Scientist: The target is a calmodulin-like protein from Branchiostoma: MAGQLTDAQIAKMREQFVTFSQDGSGKVTADQMIQVYGALGIALSEEQKQEIRKAVLAVDPSGGPISADDYLARMQMTDSAMAAFKMFDKDNSGYIDKNEIIQGMAQLGMQVTEEEAEEMLQEADTDGDGRINYEEFAKTFQ

The starting nanobody, numbered sequentially along its chain, is: QVQLVESGGGLVQPGRSLRLSCAASGYIVRIFAMAWYRQAPGKQRELVASINNVDTTKYADSVKGRFTISRDNGKNTVYLQMNSLKPEDTAVYYCNVKPFSYWGQGTQVTVSS

Co-folded model of the target and the binder:
Amino acid sequence: MAGQLTDAQIAKMREQFVTFSQDGSGKVTADQMIQVYGALGIALSEEQKQEIRKAVLAVDPSGGPISADDYLARMQMTDSAMAAFKMFDKDNSGYIDKNEIIQGMAQLGMQVTEEEAEEMLQEADTDGDGRINYEEFAKTFQ
Amino acid sequence: QVQLVESGGGLVQPGRSLRLSCAASGYIVRIFAMAWYRQAPGKQRELVASINNVDTTKYADSVKGRFTISRDNGKNTVYLQMNSLKPEDTAVYYCNVKPFSYWGQGTQVTVSS
Repeated sequence: MAGQLTDAQIAKMREQFVTFSQDGSGKVTADQMIQVYGALGIALSEEQKQEIRKAVLAVDPSGGPISADDYLARMQMTDSAMAAFKMFDKDNSGYIDKNEIIQGMAQLGMQVTEEEAEEMLQEADTDGDGRINYEEFAKTFQ
Repeated sequence: QVQLVESGGGLVQPGRSLRLSCAASGYIVRIFAMAWYRQAPGKQRELVASINNVDTTKYADSVKGRFTISRDNGKNTVYLQMNSLKPEDTAVYYCNVKPFSYWGQGTQVTVSS
């Protein structure tokens, strides 16, 4: 998702959900969500539009429509997961390795051994490349 | 080395309540998703409830309406309020940190007449 919205932008977004909902329910599809951002004056890249579509499908696998509360909760979760990921991915490689697990957990006040970090890495590393990318990391927050 | 400490288990009669606590080291509760699992003798560990870093919760069908997961970021602690306990809730209850599946030592809950 493109950057964090201000409190004022969030309030306007909630109003626009009512405006763009077809039945007055306050629920919108992904395409209507893109129109909501347009009404807020926010230009979206094609990547950002795809992230909105992913977010709607994550809330409702049938593709919507979804409420503003459900969308905003998903967006806050994603923003928080990215902040946590960046805390661990100190070299901005896009991956978390074993040493970054140890260092990041220590920064959070939790001392883990090399063996524990290896186990933690193996549990999160679904593609077996010895590292955790953002998508693997963020799924654990869902 | 265990840095998640579960407490609050015990022996209780059916229909009673217990509140489990998971005290975590440092600041991890405000950052990560946390979960309670349980394991009865001879069975596999099963998810009971989870709560993420923005207080979105999920529950196993067998406990919906009876159990409530919550967290206190100031105490770095996750709770499981267990109401209307049944004998089938008897298990060791474990706290778990996602994304990395770090486990505590467990606390025993026994529900028996």

All structures and outcomes here are computed predictions, untested by experiment.

Is it true that the binder mutations p.Ile31Val/p.Phe32Leu/p.Ser101Arg would leave binding unaffected?

Colleague: No, predicted binding rises, and this becomes the working design. In CDR3, Arg101 turns a simple contact with target Glu123 into a salt bridge. In CDR1, Val31 rests against target Leu108, while Leu32 keeps target Phe88 and Leu108 from phenylalanine's wider reach. Charge pairing may help, but no mutation is isolated.

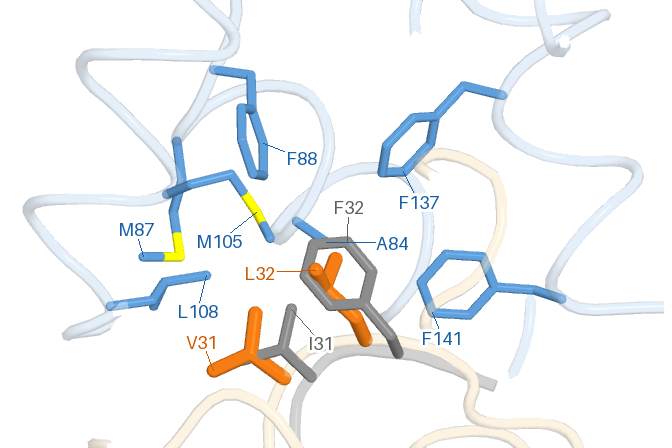
Mutations p.Ile31Val/p.Phe32Leu near target Phe88 and Leu108, with old side chains gray, new ones orange and target residues blue. Throughout, dashed lines are the polar contacts of just the one model drawn; the text follows the consensus of the predictions, so the two can differ.

Scientist: Suppose I say p.Tyr27Trp would impair recognition. True?

Colleague: True, predicted recognition is impaired. This CDR1 residue keeps its packing and backbone hydrogen bond with target Leu108 but loses a hydrogen bond to target Gln107's backbone. The bulkier ring may fit less comfortably.

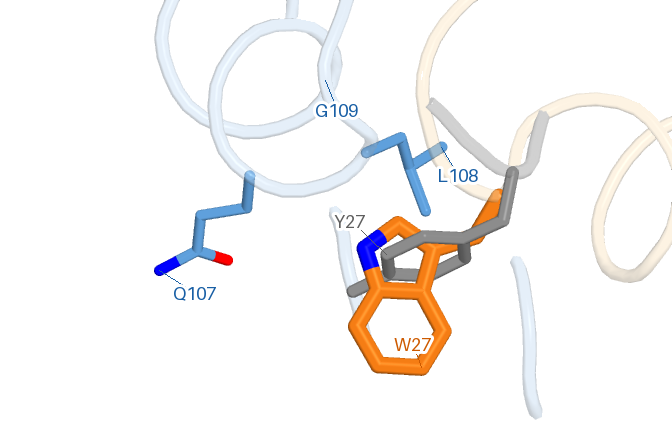
Mutation p.Tyr27Trp beside target Gln107 and Leu108.

Scientist: Is binding gained or reduced with p.Gly26Trp/p.Leu32Phe/p.Tyr102Ile?

Colleague: Greatly reduced in the prediction, with no reliable placement of the binder. Gly26 previously lay at the edge of target Leu108 and Gly109, where tryptophan might crowd, but the three effects cannot be separated.

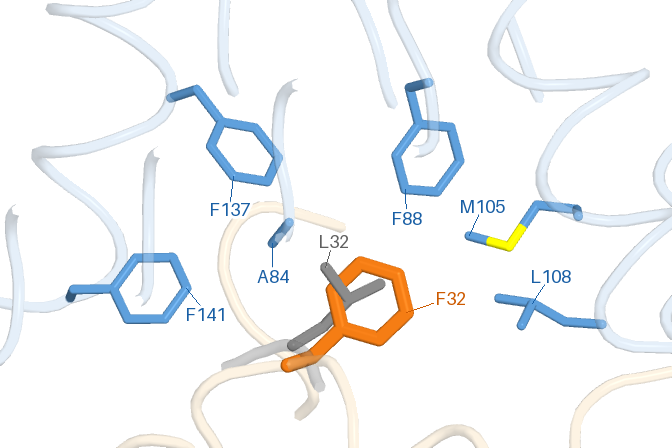
Mutation p.Leu32Phe among target Phe88, Leu108 and Phe141.

Scientist: Is the p.Tyr102Gly variant an improvement or a regression over the working design?

Colleague: Neither; it is predicted to perform on par, and Tyr102 stays. Removing this CDR3 ring loses its contacts with target Glu116 and Met120. Binder Trp103 now meets target Met110 and Met120, possibly compensating.

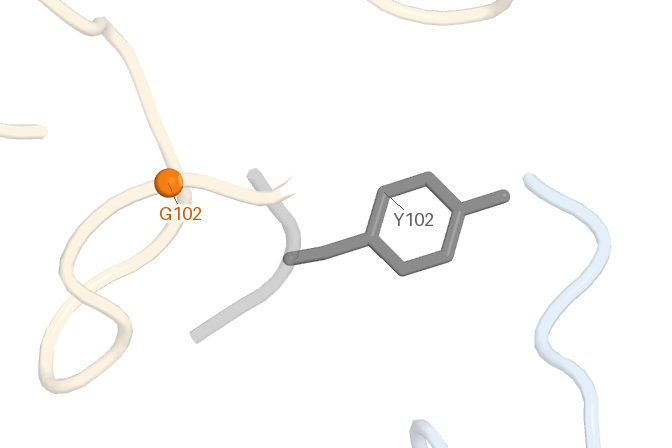
Mutation p.Tyr102Gly, with the old binder laid onto the new pose.

Scientist: Would p.Asn53Pro leave binding unaffected?

Colleague: No, modelled binding rises, and Pro53 is carried forward. Both residues touch target Phe141, so the contacts don't explain the gain. Proline restricts the backbone and may steady CDR2.

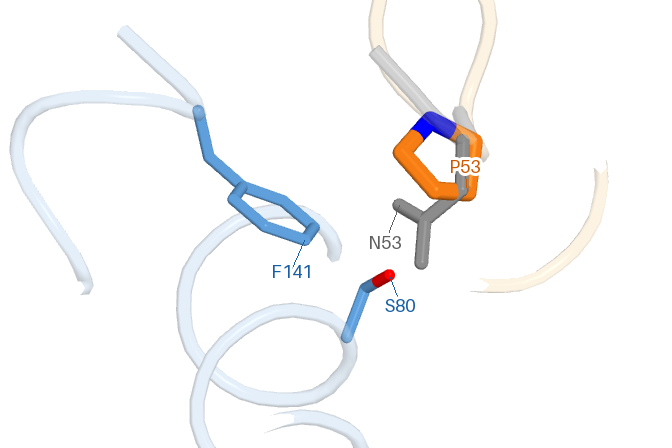
Mutation p.Asn53Pro near target Ser80 and Phe141.

Scientist: Is it true that p.Pro53Gln/p.Lys98Thr/p.Phe100Trp would impair recognition?

Colleague: True, predicted recognition suffers badly. Trp100 still occupies the target's hydrophobic pocket around Phe88, Ile101 and Met105, and Thr98 reaches target Thr140 and Phe141. However, binder positions 52 and 53 lose their packing against target Phe141, and Val54 leaves target Met77. A loosened CDR2 may contribute, though no single mutation can be blamed.

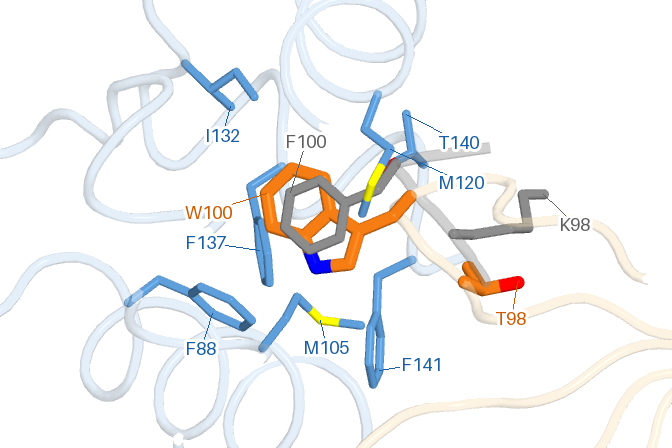
Mutations p.Lys98Thr/p.Phe100Trp with target Phe88, Met120 and Thr140.

Scientist: Is binding gained or reduced with p.Pro99Glu?

Colleague: Predicted binding is sharply reduced. Pro99 fits against target Ala124, Phe137 and Thr140, whereas glutamate puts a negative charge near target Glu123. The pose shifts, and binder Phe100 loses target Ile101 and Met105. Repulsion and the loss of proline's shape are plausible causes.

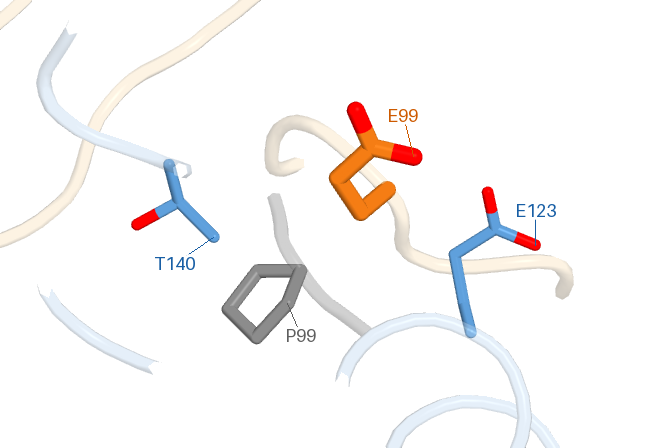
Mutation p.Pro99Glu near target Glu123 and Thr140, with the old binder laid onto the new pose.

Scientist: Is p.Ile28Leu/p.Pro53Tyr/p.Lys98Val an improvement or a regression?

Colleague: A large predicted regression, without a dependable complex. All three loops change where they meet the target: Ile28 at its Leu108 and Met110, Pro53 at its Phe141, and Lys98 at its Thr140. Which change matters is unresolved.

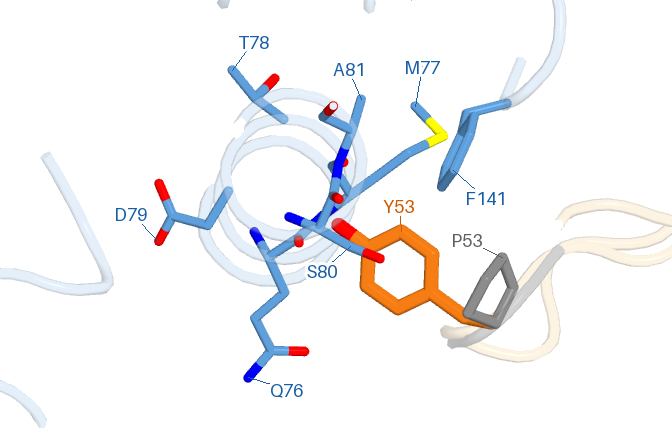
Mutation p.Pro53Tyr laid onto the earlier pose, near target Met77, Ser80 and Phe141.

Scientist: Would binding be unaffected by p.Asn52Leu/p.Pro53Tyr/p.Tyr102Leu?

Colleague: No, computed binding drops steeply, and the binder's position becomes uncertain. Leucine's side chain cannot replace Asn52's hydrogen bond to the backbone of target Phe141. Tyr53 again accompanies a large loss, which is suggestive but doesn't isolate it.

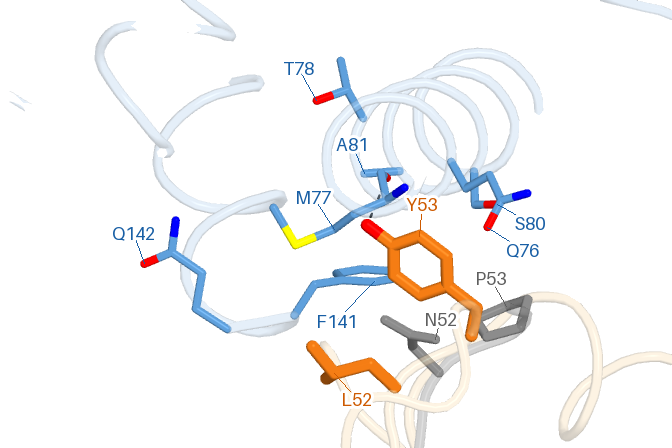
Mutations p.Asn52Leu/p.Pro53Tyr near target Met77, Phe141 and Gln142.

Scientist: Suppose I say p.Asn52Asp would impair recognition. True?

Colleague: True, according to the prediction. Asp52 only grazes target Met77 and Phe141, and the hydrogen bond disappears. Asparagine can donate a hydrogen to a backbone carbonyl while charged aspartate cannot, which probably matters here.

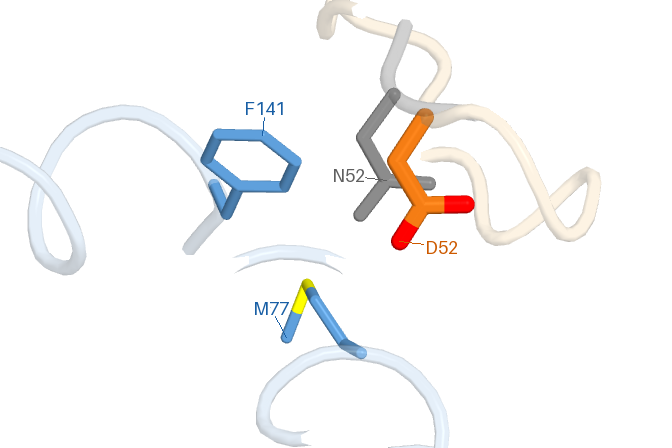
Mutation p.Asn52Asp beside target Met77 and Phe141.

Scientist: Is binding gained or reduced with p.Tyr27Phe/p.Pro99Asn/p.Phe100Val?

Colleague: Expected binding is greatly reduced, and no trustworthy pose emerges. Valine may underfill the pocket that Phe100 occupies, and asparagine lacks Pro99's rigid ring, but this variant cannot rank its three mutations.

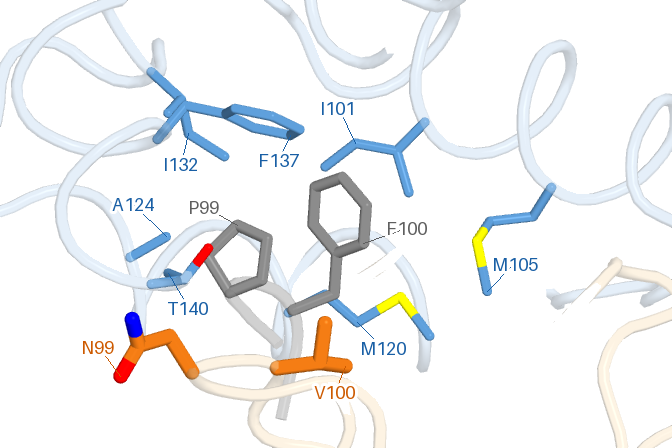
Mutations p.Pro99Asn/p.Phe100Val laid onto the earlier pose, near target Met120, Phe137 and Thr140.

Scientist: Is p.Phe100Asp an improvement or a regression?

Colleague: A severe predicted regression, with no reliable docking. Phe100 nestles among target Phe88, Ile101, Met105, Met120 and Ile132. Aspartate would remove that packing and bring a charge into oily surroundings, probably at considerable cost.

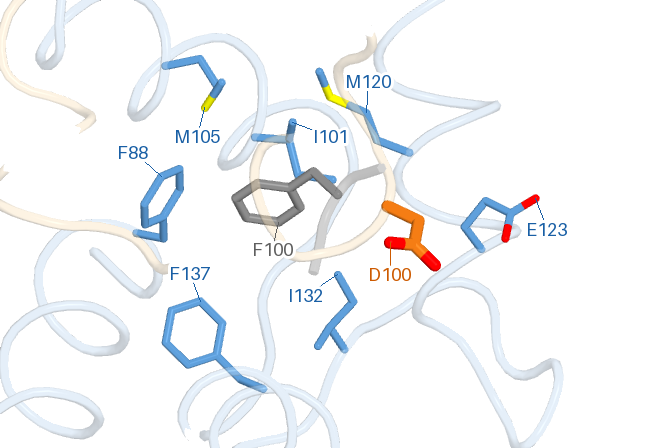
Mutation p.Phe100Asp laid onto the earlier pose, among target Phe88, Ile101 and Met120.

Scientist: Is it true that p.Gly26Ser would leave binding unaffected?

Colleague: Yes, predicted binding is essentially unaffected, so Gly26 stays. Where glycine makes little contact, serine touches target Gly109 and hydrogen-bonds to target Leu108's backbone. Binder Tyr27 loses its own bond to that residue, so the changes may cancel.

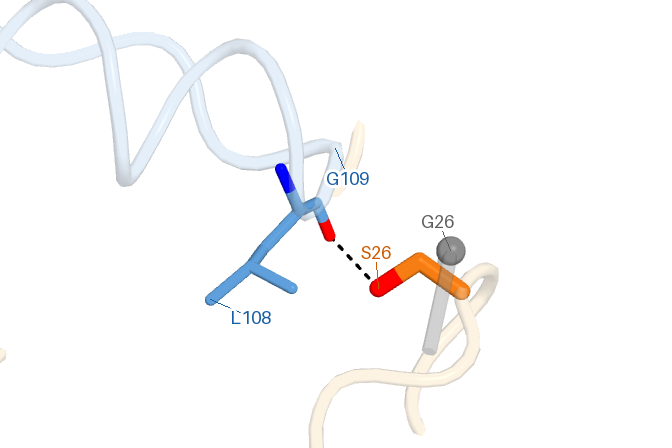
Mutation p.Gly26Ser beside target Leu108 and Gly109.

Scientist: Would it be true to say p.Phe100Tyr impairs recognition?

Colleague: Not true; modelled recognition stays steady, and Phe100 is retained. Tyrosine gives up most of the pocket contacts, lying against target Met110, Val112 and Met120 and hydrogen-bonding to target Glu116. Finding a partner for its hydroxyl may offset the lost packing.

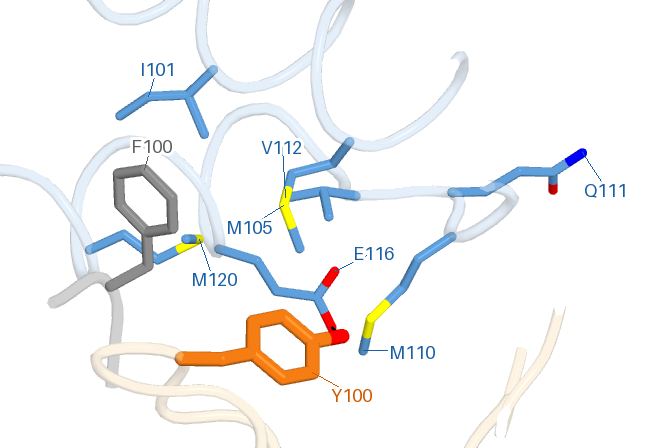
Mutation p.Phe100Tyr with target Met110, Val112, Glu116 and Met120.

Scientist: Is binding gained or reduced with p.Tyr27Phe alone?

Colleague: Gained in the prediction, and Phe27 joins the working design. Packing and the backbone hydrogen bond with target Leu108 persist, so the hydroxyl seems dispensable. Binder Gln1 and Val2 add hydrogen bonds to target Gln111 and Glu116, but these also appear with p.Asn52Asp, so they don't fully explain the gain.

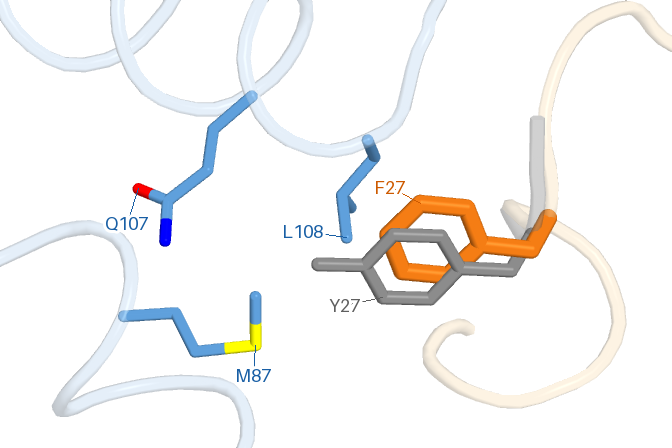
Mutation p.Tyr27Phe near target Met87, Gln107 and Leu108.

Scientist: Is p.Ala33Pro an improvement or a regression over the working design?

Colleague: A predicted improvement, and it is kept. In CDR1, alanine touches target Phe141, while proline also reaches target Thr140. Binder Lys98 gains hydrogen bonds to the target backbone at Thr140 and Gln142. A closer fit around the target's C-terminal end may outweigh the packing lost elsewhere.

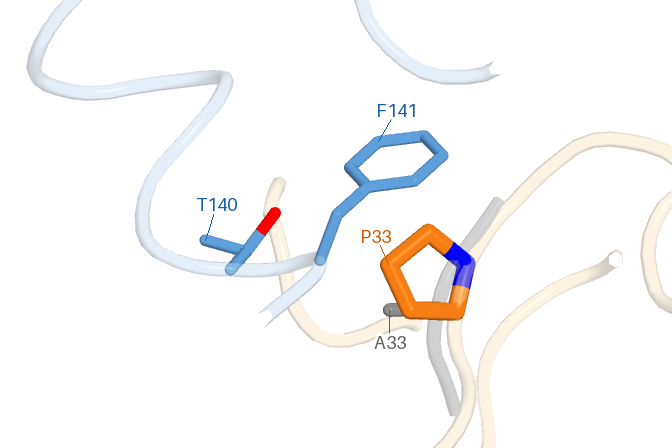
Mutation p.Ala33Pro against target Thr140 and Phe141.

Scientist: Which design comes out best overall?

Colleague: The one carrying p.Tyr27Phe/p.Ile31Val/p.Phe32Leu/p.Ala33Pro/p.Asn53Pro/p.Ser101Arg, predicted to be far better than the start, with a confidently modelled interface: QVQLVESGGGLVQPGRSLRLSCAASGFIVRVLPMAWYRQAPGKQRELVASINPVDTTKYADSVKGRFTISRDNGKNTVYLQMNSLKPEDTAVYYCNVKPFRYWGQGTQVTVSS

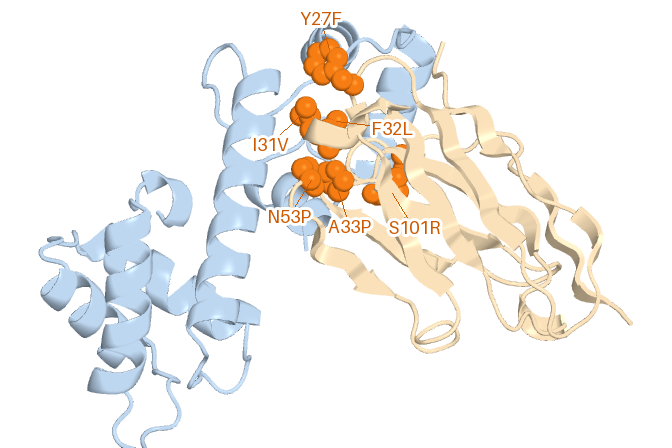
The final complex, with the target pale blue, the binder pale orange and side chains that differ from the start as orange spheres.

Scientist: What does this target want from a binder?

Colleague: The predictions favor a hydrophobic center with well-matched polar edges. Binder Phe100 fills the pocket around target Phe88, Met105 and Met120, with Pro99 alongside; Tyr100 does comparably through different contacts. Nonpolar Phe27, Ile28, Val31 and Leu32 on the binder surround target Leu108.

Near target Thr140 and Phe141, they favor prolines at binder positions 33 and 53, with Asn52 and Lys98 donating hydrogen bonds to the target backbone. Binder Arg101 pairs with target Glu123, though its benefit is seen only in combination. Binder position 26 tolerates serine, and 102 tolerates glycine.

The predictions argue against acidic side chains at binder positions 52, 99 and 100, tryptophan at 27 and, less certainly, large residues at 53.